# An antibody Fv against an AlpA family regulator

The starting design is an antibody Fv whose loops wrap around a helix of its target, an AlpA family transcriptional regulator from Micromonospora. All structures and binding outcomes here are computed estimates, and none has been measured.

Target: MSEQGRPAEPEWTTEQVLAWLAEQGRKISRDTWHGYVSRGQAPKPARHVGRTPVWDPGAVERWHAAARRTRAS

Starting design: VH: EVQLVESGGALVQPGRSLRLSCAASGFTSNLPEMHWVRQAPGKGLEWVSGIWGYYGNIGYADSVKGRFTISRDNAKNSLYLQVNSLRAEDTALYYCVKLVIIDSDDGDTLKLNYYWGQGTLVTVSS VL: DIVMTQFPLSLPVTPGEPASISCRSSQSLLDLDGFTWLDWYLQKPGQSPQLLIYLASNRASGVPDRFSGSGSGTDFTLKISRVEAEDVGVYYCMQSLGDFTFGQGTRLEIK

Predicted complex (target, then binder):
């Protein structure tokens, strides 16, 4: 339960994905996330709320666990 | 440190088969986007096949459909191309190519690189 | 199928002079997220292709600032502000919106 006693959200917006990744030490920009999704290297949205994409948190977590942060260095 | 090394190219007669391999090192990725691109002697670059996407989507150029099969082994960090029913027009240097999106917290740009190997030569001659 | 067309196919240049290579796609390379999937490569004699420009206008790491890319939609340009002897080779534009498609290549030579 969150601090206000609410259950965790079942699906994540882009901002929630970015916030969760930052908590894992993987701070990336919105453009980087959109690039992964556009390129099909990250999970497709589970669905859209209107025009706003949302993701299954489990899929994002599995994607993060399977992927290494990629850098030219 | 980042390296793609192709192997398996040979001189073969028409109608024979080969298995091309690409070993990737210096990468840690369970979700690779990887491609085969070939270059006939003295000619330009031609995409052959790709395996990409979170879900492992596969594509082939029309010129190789039904004859070539791409696959990957993520545990071995390797890409393969089974090339069957080889023809003279398949003679080429075959490159392994990996597209890597680079994590960045700069909101103004998407950063990426394409890594290429040195190629493995397939010669189809009677 | 996206067709990529380069001009010119042969480009003799004098060292120190500018050079310009054009690339045209048969359809827009802009995706739904606003990325333009057009890349430029240089293949030096005897070497693998080397990425110069990605997403139409971004220089790849280690590429000198005399190289620049521009354009949008279907019309793209690679410019070299001052050609050097090490720039000899074949330049390719490539679309990567779907599968990959390459232009025919532009052979840059020192005259």
């Amino acid at each position: 339960m969150s601090e206000q006693g609410r259950p965790a959200e079942p699906e994540w917006t882009t901002e929630q994905v970015l916030a969760w990744l930052a908590e894992q030490g993987r701070k990336i920009s919105r453009d980087t996330w959109h690039g992964y999704v556009s390129r099909g290297q990250a999970p497709k949205p589970a669905r859209h709320v209107g025009r706003t994409p949302v993701w299954d948190p489990g899929a994002v977590e599995r994607w993060h666990a399977a992927a290494r942060r990629t850098r030219a260095s | 440190e980042v390296q793609l090394v192709e192997s398996g190219g040979a001189l073969v007669q028409p109608g024979r088969s080969l298995r091309l391999s690409c070993a990737a090192s210096g990468f840690t990725s369970n979700l690779p986007e990887m491609h085969w691109v070939r270059q006939a002697p003295g000619k330009g670059l031609e995409w052959v096949s790709g395996i990409w996407g979170y879900y492992g989507n596969i594509g082939y150029a029309d010129s190789v459909k039904g004859r070539f099969t791409i696959s990957r082994d993520n545990a071995k960090n390797s890409l393969y191309l089974q090339v069957n029913s080889l023809r003279a027009e398949d003679t080429a240097l075959y490159y392994c190519v990996k597209l890597v999106i680079i994590d960045s917290d700069d909101g103004d740009t998407l950063k990426l690189n394409y890594y290429w190997g040195q190629g493995t030569l397939v010669t189809v001659s009677s | 199928d996206i067709v990529m067309t380069q001009f010119p196919l042969s480009l003799p240049v004098t060292p120190g002079e500018p050079a310009s290579i054009s690339c045209r796609s048969s359809q827009s390379l802009l995706d739904l997220d606003g990325f333009t999937w057009l890349d430029w490569y240089l293949q030096k004699p005897g070497q693998s292709p080397q990425l110069l420009i990605y997403l139409a206008s971004n220089r790849a790491s280690g590429v000198p600032d005399r190289f620049s890319g521009s354009g949008s939609g279907t019309d793209f340009t690679l410019k070299i502000s001052r050609v050097e002897a090490e720039d000899v080779g074949v330049y390719y534009c490539m679309q990567s919106l779907g599968d990959f498609t390459f232009g025919q290549g532009t052979r840059l030579e020192i005259k």

H: and L: mark the binder's heavy and light chains, each numbered sequentially; unprefixed residues belong to the target.

CDR-H3 lies along the helix at G35, Y36 and R39 and reaches the loop from R26 to S29. CDR-L1 meets H34, G35 and S38, while CDR-H2 covers G40 to K44. Each trial alters the reference, the best design so far, initially this one.

## Trial 1: F to R at position L:35, S to Q at position L:96

L:F35 packs against H34 and G35, and the backbone of L:S96 hydrogen-bonds to R39. Is this variant a weaker or stronger predicted partner?

Much weaker, it appears, with no reliable pose. Arginine may cover the helix poorly compared with a flat ring, though either swap could be responsible.

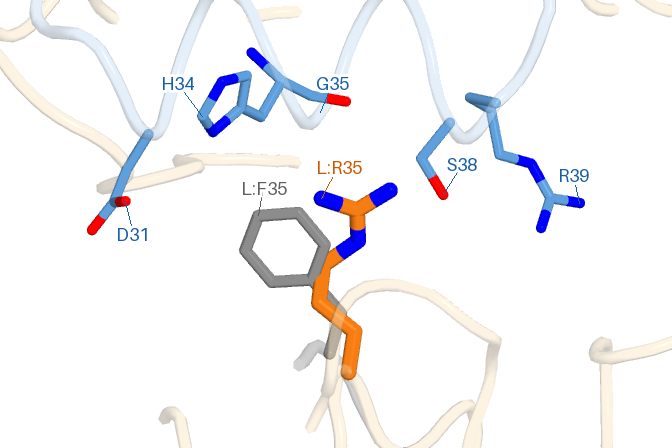
F to R at position L:35, overlaid on the reference pose near H34 and G35, with the old side chain gray, the new one orange and target residues blue. In every panel, a dashed line is a polar contact in that particular model; the description keeps to bonds found in a majority of the models.

## Trial 2: L to V at position H:31, S to D at position H:104

H:L31 grazes Q41 and W63, while the backbone of H:S104 hydrogen-bonds to S29 and T32. What is the predicted effect on binding?

A large reduction, and the placement becomes uncertain. Backbone bonds require a close approach, which a charged aspartate may hinder.

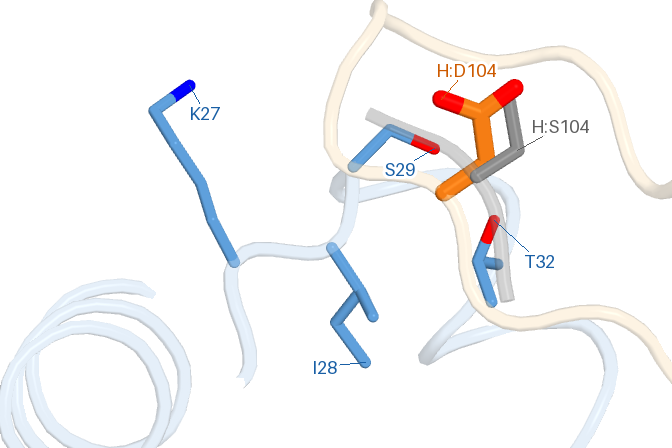
S to D at position H:104, overlaid on the reference pose near S29 and T32.

## Trial 3: G to E at position H:53, I to F at position H:101

H:G53 brushes G40 and Q41. H:I101 rests on G35, Y36 and R39, with a backbone hydrogen bond to Y36. Does the variant bind more tightly in the model?

No, far less tightly, and no convincing pose emerges. A rigid ring may not fit the space isoleucine fills, though the added glutamate could also interfere.

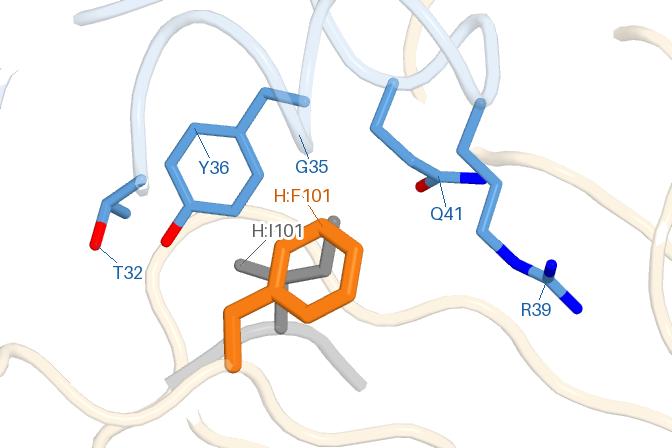
I to F at position H:101, with G35, Y36 and R39.

## Trial 4: G to N at position H:107, F to Q at position L:35

H:G107 lightly touches S29 and D31, and L:F35 covers H34 and G35. Would this variant be expected to lose grip?

Yes, its predicted grip loosens greatly, leaving the pose unresolved. Glycine exposes the helix backbone at G35, a surface that plausibly suits a ring better than a polar amide.

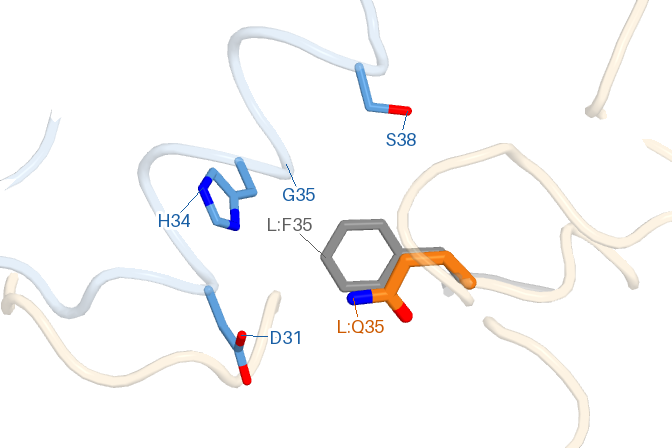
F to Q at position L:35, overlaid on the reference pose near H34 and G35.

## Trial 5: I to T at position H:102, T to S at position H:109

H:I102 skims T32, and H:T109 skims S29, D31 and T32. Is the variant a tighter or looser predicted binder?

Looser. H:T102 just reaches T32 and Y36, and H:S109 only D31. Such faint contacts explain little, but the smaller side chains may support CDR-H3 less well.

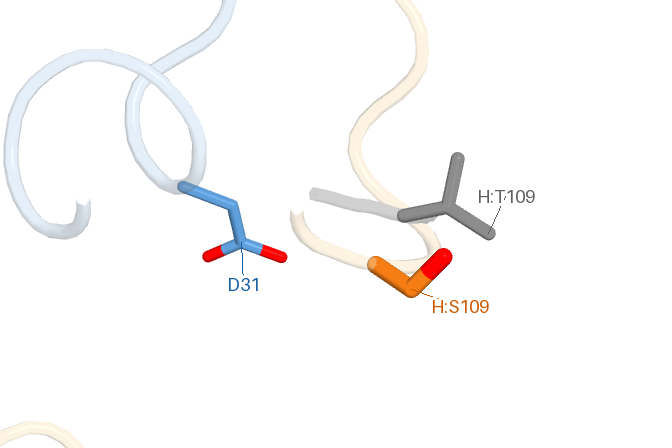
T to S at position H:109, with D31.

## Trial 6: E to H at position H:33, D to W at position L:31

H:E33 forms a salt bridge with R39 and a hydrogen bond with Q41; L:D31 hydrogen-bonds to S38. Does this make a weaker or stronger partner?

Far weaker, by prediction, with no dependable pose. Histidine cannot supply the negative charge that complements R39, and tryptophan may crowd S38.

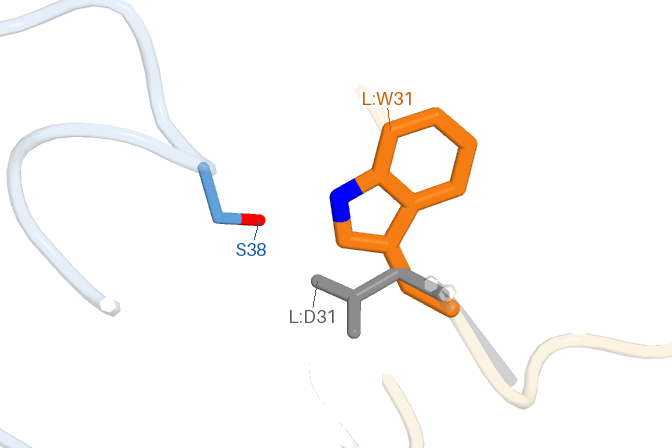
D to W at position L:31, overlaid on the reference pose near S38.

## Trial 7: L to N at position H:99, G to D at position H:107

H:L99 packs against R39 and bonds to Q41 through its backbone, while H:G107 grazes S29 and D31. What happens to predicted binding?

No meaningful shift, so the reference stays. H:N99 hydrogen-bonds to Q41, and H:D107 brushes S29, R30 and D31. Elsewhere, H:Y114 and L:S96 gain hydrogen bonds to R39, and H:L31 packs on A66, perhaps offsetting the lost leucine packing.

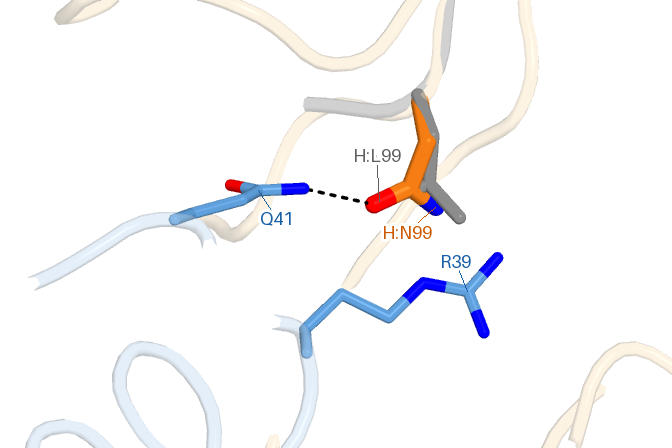
L to N at position H:99, with R39 and Q41.

## Trial 8: N to D at position H:30, L to S at position H:110

H:N30 packs against A66 and hydrogen-bonds to its backbone; H:L110 lies on G35. Is the variant predicted to bind more tightly?

No, much less tightly, and its placement is unclear. Aspartate lacks asparagine's side-chain hydrogen-bond donor, and serine may leave G35 uncovered.

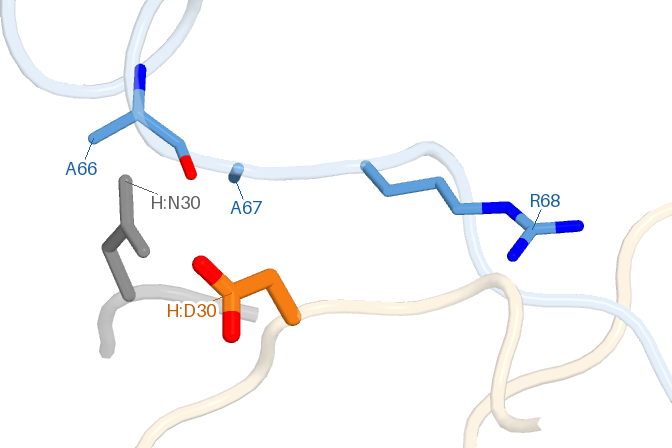
N to D at position H:30, overlaid on the reference pose near A66.

## Trial 9: G to S at position H:26, Y to H at position H:55

H:G26 has no steady target contact, while H:Y55 packs along K44 and hydrogen-bonds to its backbone. Would the modelled grip loosen?

Yes, greatly, and no trustworthy pose remains. Histidine may be too short to reproduce tyrosine's bond, although replacing glycine could also reshape CDR-H1.

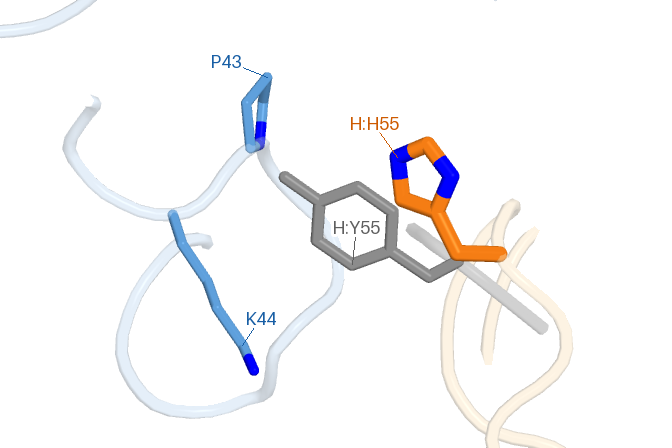
Y to H at position H:55, overlaid on the reference pose near P43 and K44.

## Trial 10: L to M at position H:99, I to L at position H:101

Both original residues pack against R39, and H:I101 also meets G35 and Y36. Is the predicted binding tighter or looser?

Far looser, with no settled pose. Both swaps preserve hydrophobicity, so shape may be what counts. Since H:99 accepted asparagine in trial 7, suspicion leans toward losing isoleucine's branching near the backbone.

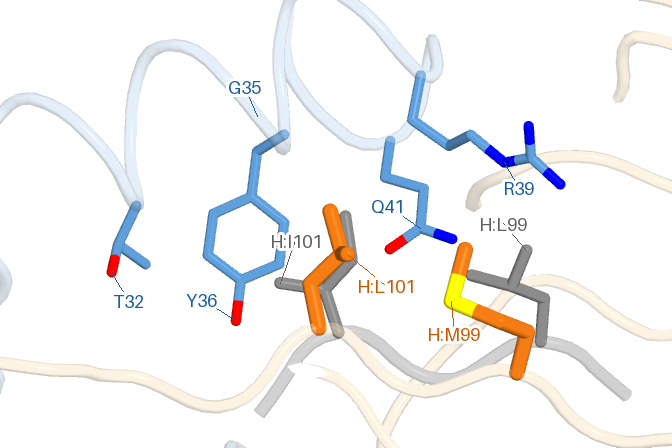
I to L at position H:101 and L to M at position H:99, with G35, Y36, R39 and Q41.

## Trial 11: Y to R at position H:55, D to F at position L:31

H:Y55 holds K44 by packing and a hydrogen bond, and L:D31 bonds to S38. Is this a weaker or stronger partner in the model?

Much weaker, it appears, and the pose is indeterminate. Arginine brings positive charge toward a lysine, while phenylalanine cannot replace the bond to S38. Either could hurt.

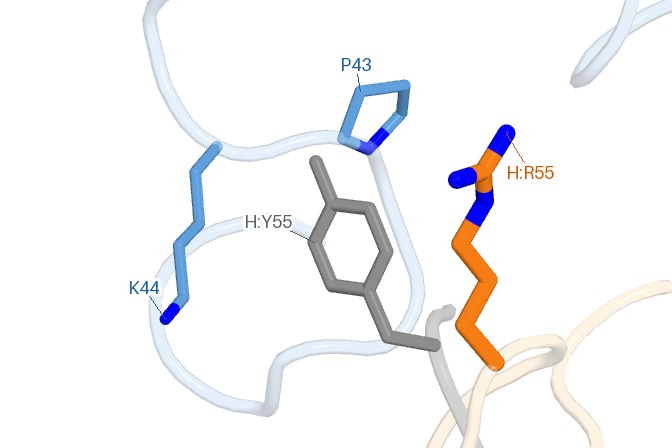
Y to R at position H:55, overlaid on the reference pose near P43 and K44.

## Trial 12: D to R at position H:103, L to A at position H:110

H:D103 makes a salt bridge with R26, packs on I28 and hydrogen-bonds to Y36; H:L110 covers G35. What is the computed outcome?

A large reduction in binding, without a credible pose. Reversing the charge probably turns attraction to R26 into repulsion, and alanine offers G35 little surface.

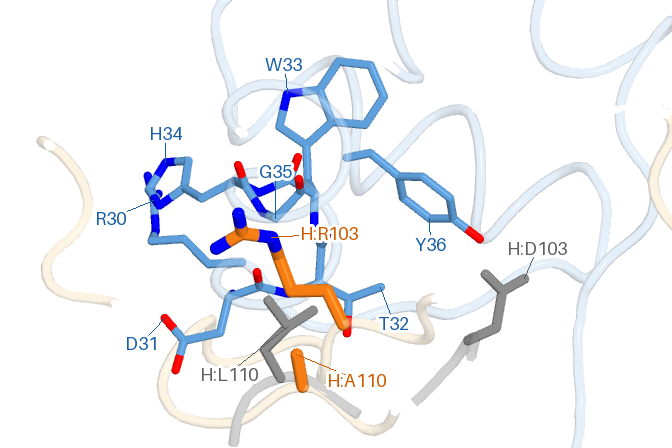
D to R at position H:103 and L to A at position H:110, overlaid on the reference pose near G35 and Y36.

## Trial 13: G to D at position H:26, F to L at position L:35

H:G26 has no lasting hold on the target, while L:F35 sits against H34 and G35. Does predicted binding tighten?

No, it weakens sharply, and the model cannot place the binder reliably. Hydrophobicity alone may not substitute for the ring, but the glycine swap clouds that reading.

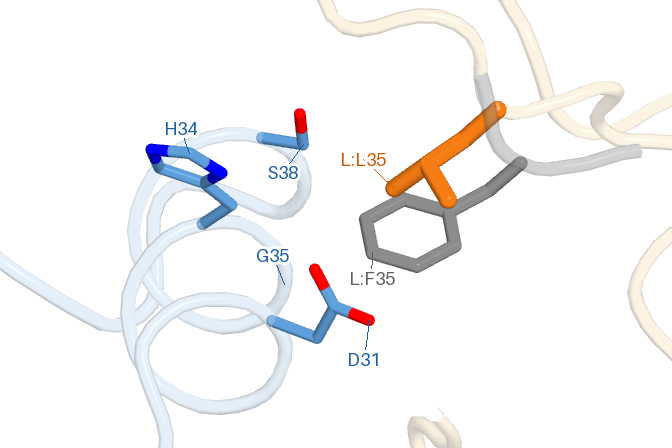
F to L at position L:35, with H34 and G35.

## Trial 14: W to N at position H:52, I to T at position H:58

H:W52 only grazes R39, and H:I58 makes no steady contact. Would this variant be expected to lose grip?

No, its predicted grip tightens, and it becomes the reference. H:N52 packs against G40, while H:T58 still has no steady contact. A smaller side chain may let CDR-H2 settle closer, though the swaps are not tested separately.

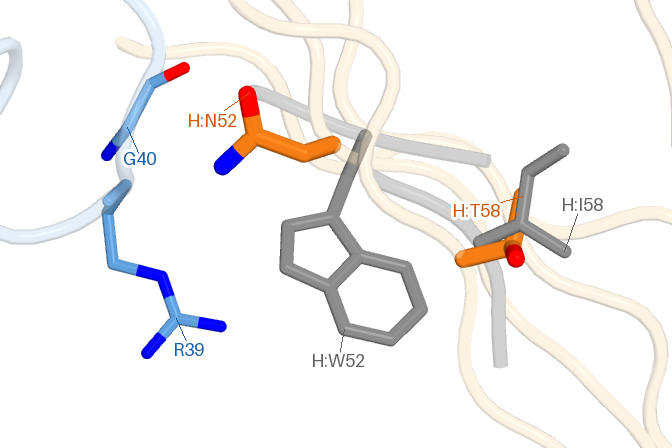
W to N at position H:52 and I to T at position H:58, with R39 and G40.

## Trial 15: D to E at position L:33, D to K at position L:99

In the current reference, L:D33 just brushes H34 and S38, and L:D99 has no steady contact. Is this a tighter or looser predicted binder?

Tighter, and both swaps carry forward. L:E33 packs against H34 and S38, plausibly because its extra methylene extends its reach. L:K99 makes no steady contact, so any contribution from it is likely indirect.

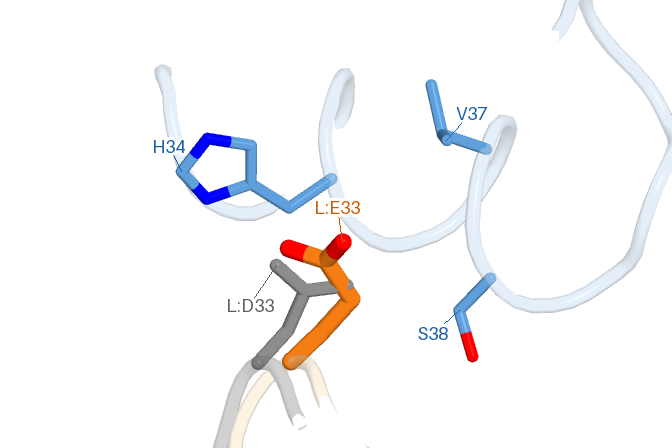
D to E at position L:33, with H34 and S38.

## Trial 16: Y to H at position H:54, L to I at position H:110

H:Y54 packs against Q41, A42, P43 and W63 and shares a backbone hydrogen bond with G40; H:L110 rests on G35. Is the modelled partner weaker or stronger?

Far weaker, it appears, with no reliable pose. A smaller, more polar ring may underfill the patch by P43 and W63, and isoleucine may fit G35 less well.

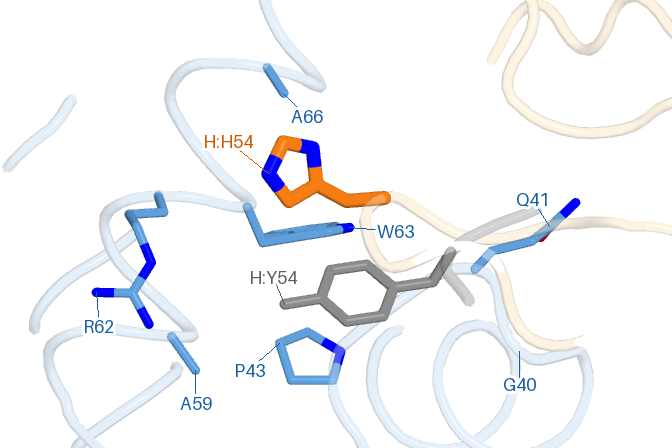
Y to H at position H:54, with Q41, P43 and W63.

## Trial 17: P to G at position H:32, G to L at position H:53

H:P32 has no steady contact, and H:G53 lightly touches G40. How does predicted binding respond?

It improves, making this the reference. The backbone of H:G32 hydrogen-bonds to Q41, possibly using the amide hydrogen that proline lacks, while H:L53 has no steady contact. H:N52 gains bonds to the R39 and G40 backbones, and H:Y55 packs on G40. Backbone bonds from H:Y54 to G40 and H:L99 to Q41 disappear, suggesting that the loops rearrange.

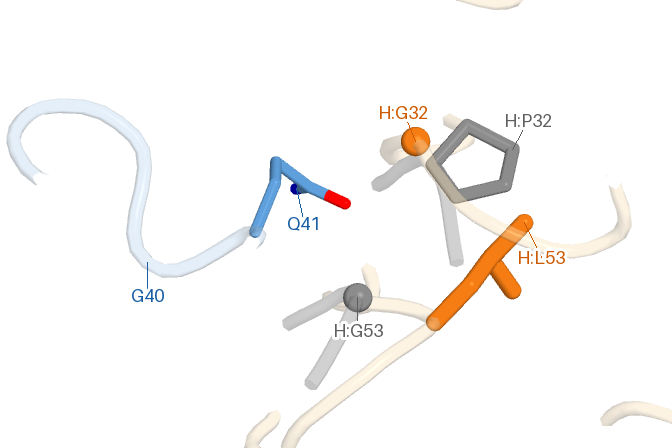
P to G at position H:32 and G to L at position H:53, with G40 and Q41.

## Trial 18: I to N at position H:101, F to T at position L:35

H:I101 packs on G35, Y36 and R39, and L:F35 now spans D31, H34, G35 and S38. Is the variant expected to bind more tightly?

No, far less tightly, with its pose in doubt. Two polar replacements probably strip away the nonpolar cover around G35.

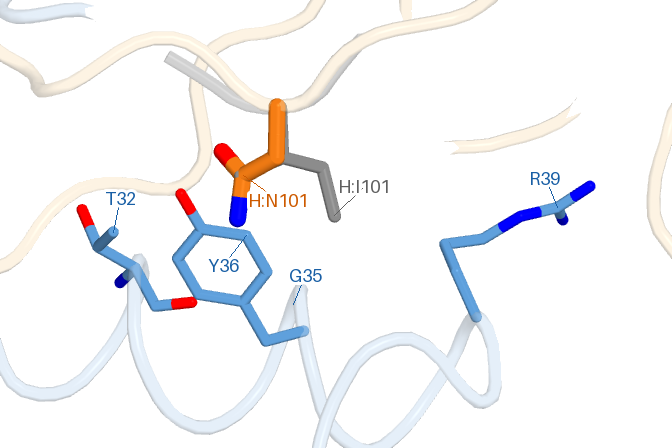
I to N at position H:101, overlaid on the reference pose near G35, Y36 and R39.

## What does this target want from a binder?

The best design comes from trial 17 and also carries the swaps of trials 14 and 15. Its predicted binding is far better than the start's, and its interface is modelled with confidence.

Final design: VH: EVQLVESGGALVQPGRSLRLSCAASGFTSNLGEMHWVRQAPGKGLEWVSGINLYYGNTGYADSVKGRFTISRDNAKNSLYLQVNSLRAEDTALYYCVKLVIIDSDDGDTLKLNYYWGQGTLVTVSS VL: DIVMTQFPLSLPVTPGEPASISCRSSQSLLDLEGFTWLDWYLQKPGQSPQLLIYLASNRASGVPDRFSGSGSGTDFTLKISRVEAEDVGVYYCMQSLGKFTFGQGTRLEIK

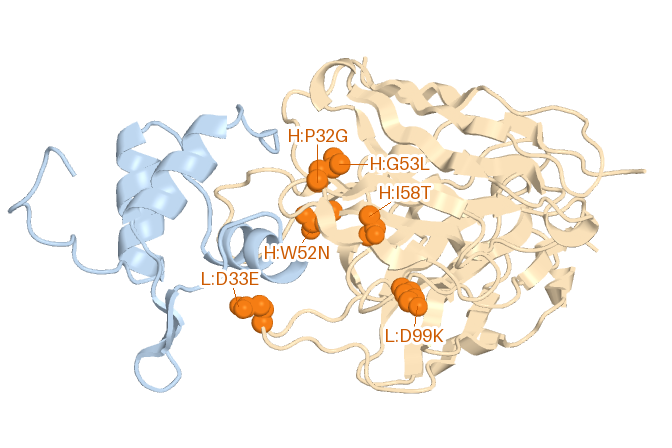
The final complex, with the target pale blue, the binder pale orange and side chains that differ from the start as orange spheres.

Because every trial pairs two swaps, lessons about single positions are inferences. The predictions favor closely fitted nonpolar cover around G35, from H:I101, H:L110 and the ring of L:F35, with H:L99 and L:W37 against R39. They favor acids at H:33 and H:103 facing R39 and R26, aspartate at L:31 for S38, and the longer glutamate at L:33 for H34. A small serine at H:104 suits the backbone pairing with S29.

Along G40 to K44, they favor tyrosines at H:54 and H:55, with H:N52 and H:G32 supplying hydrogen bonds around R39 to Q41.

They argue against removing those acids or rings, and against even conservative swaps at H:101 and H:110. The predicted gains come from pairs of swaps at positions that touch the target lightly or not at all, though such positions are not always safe to change.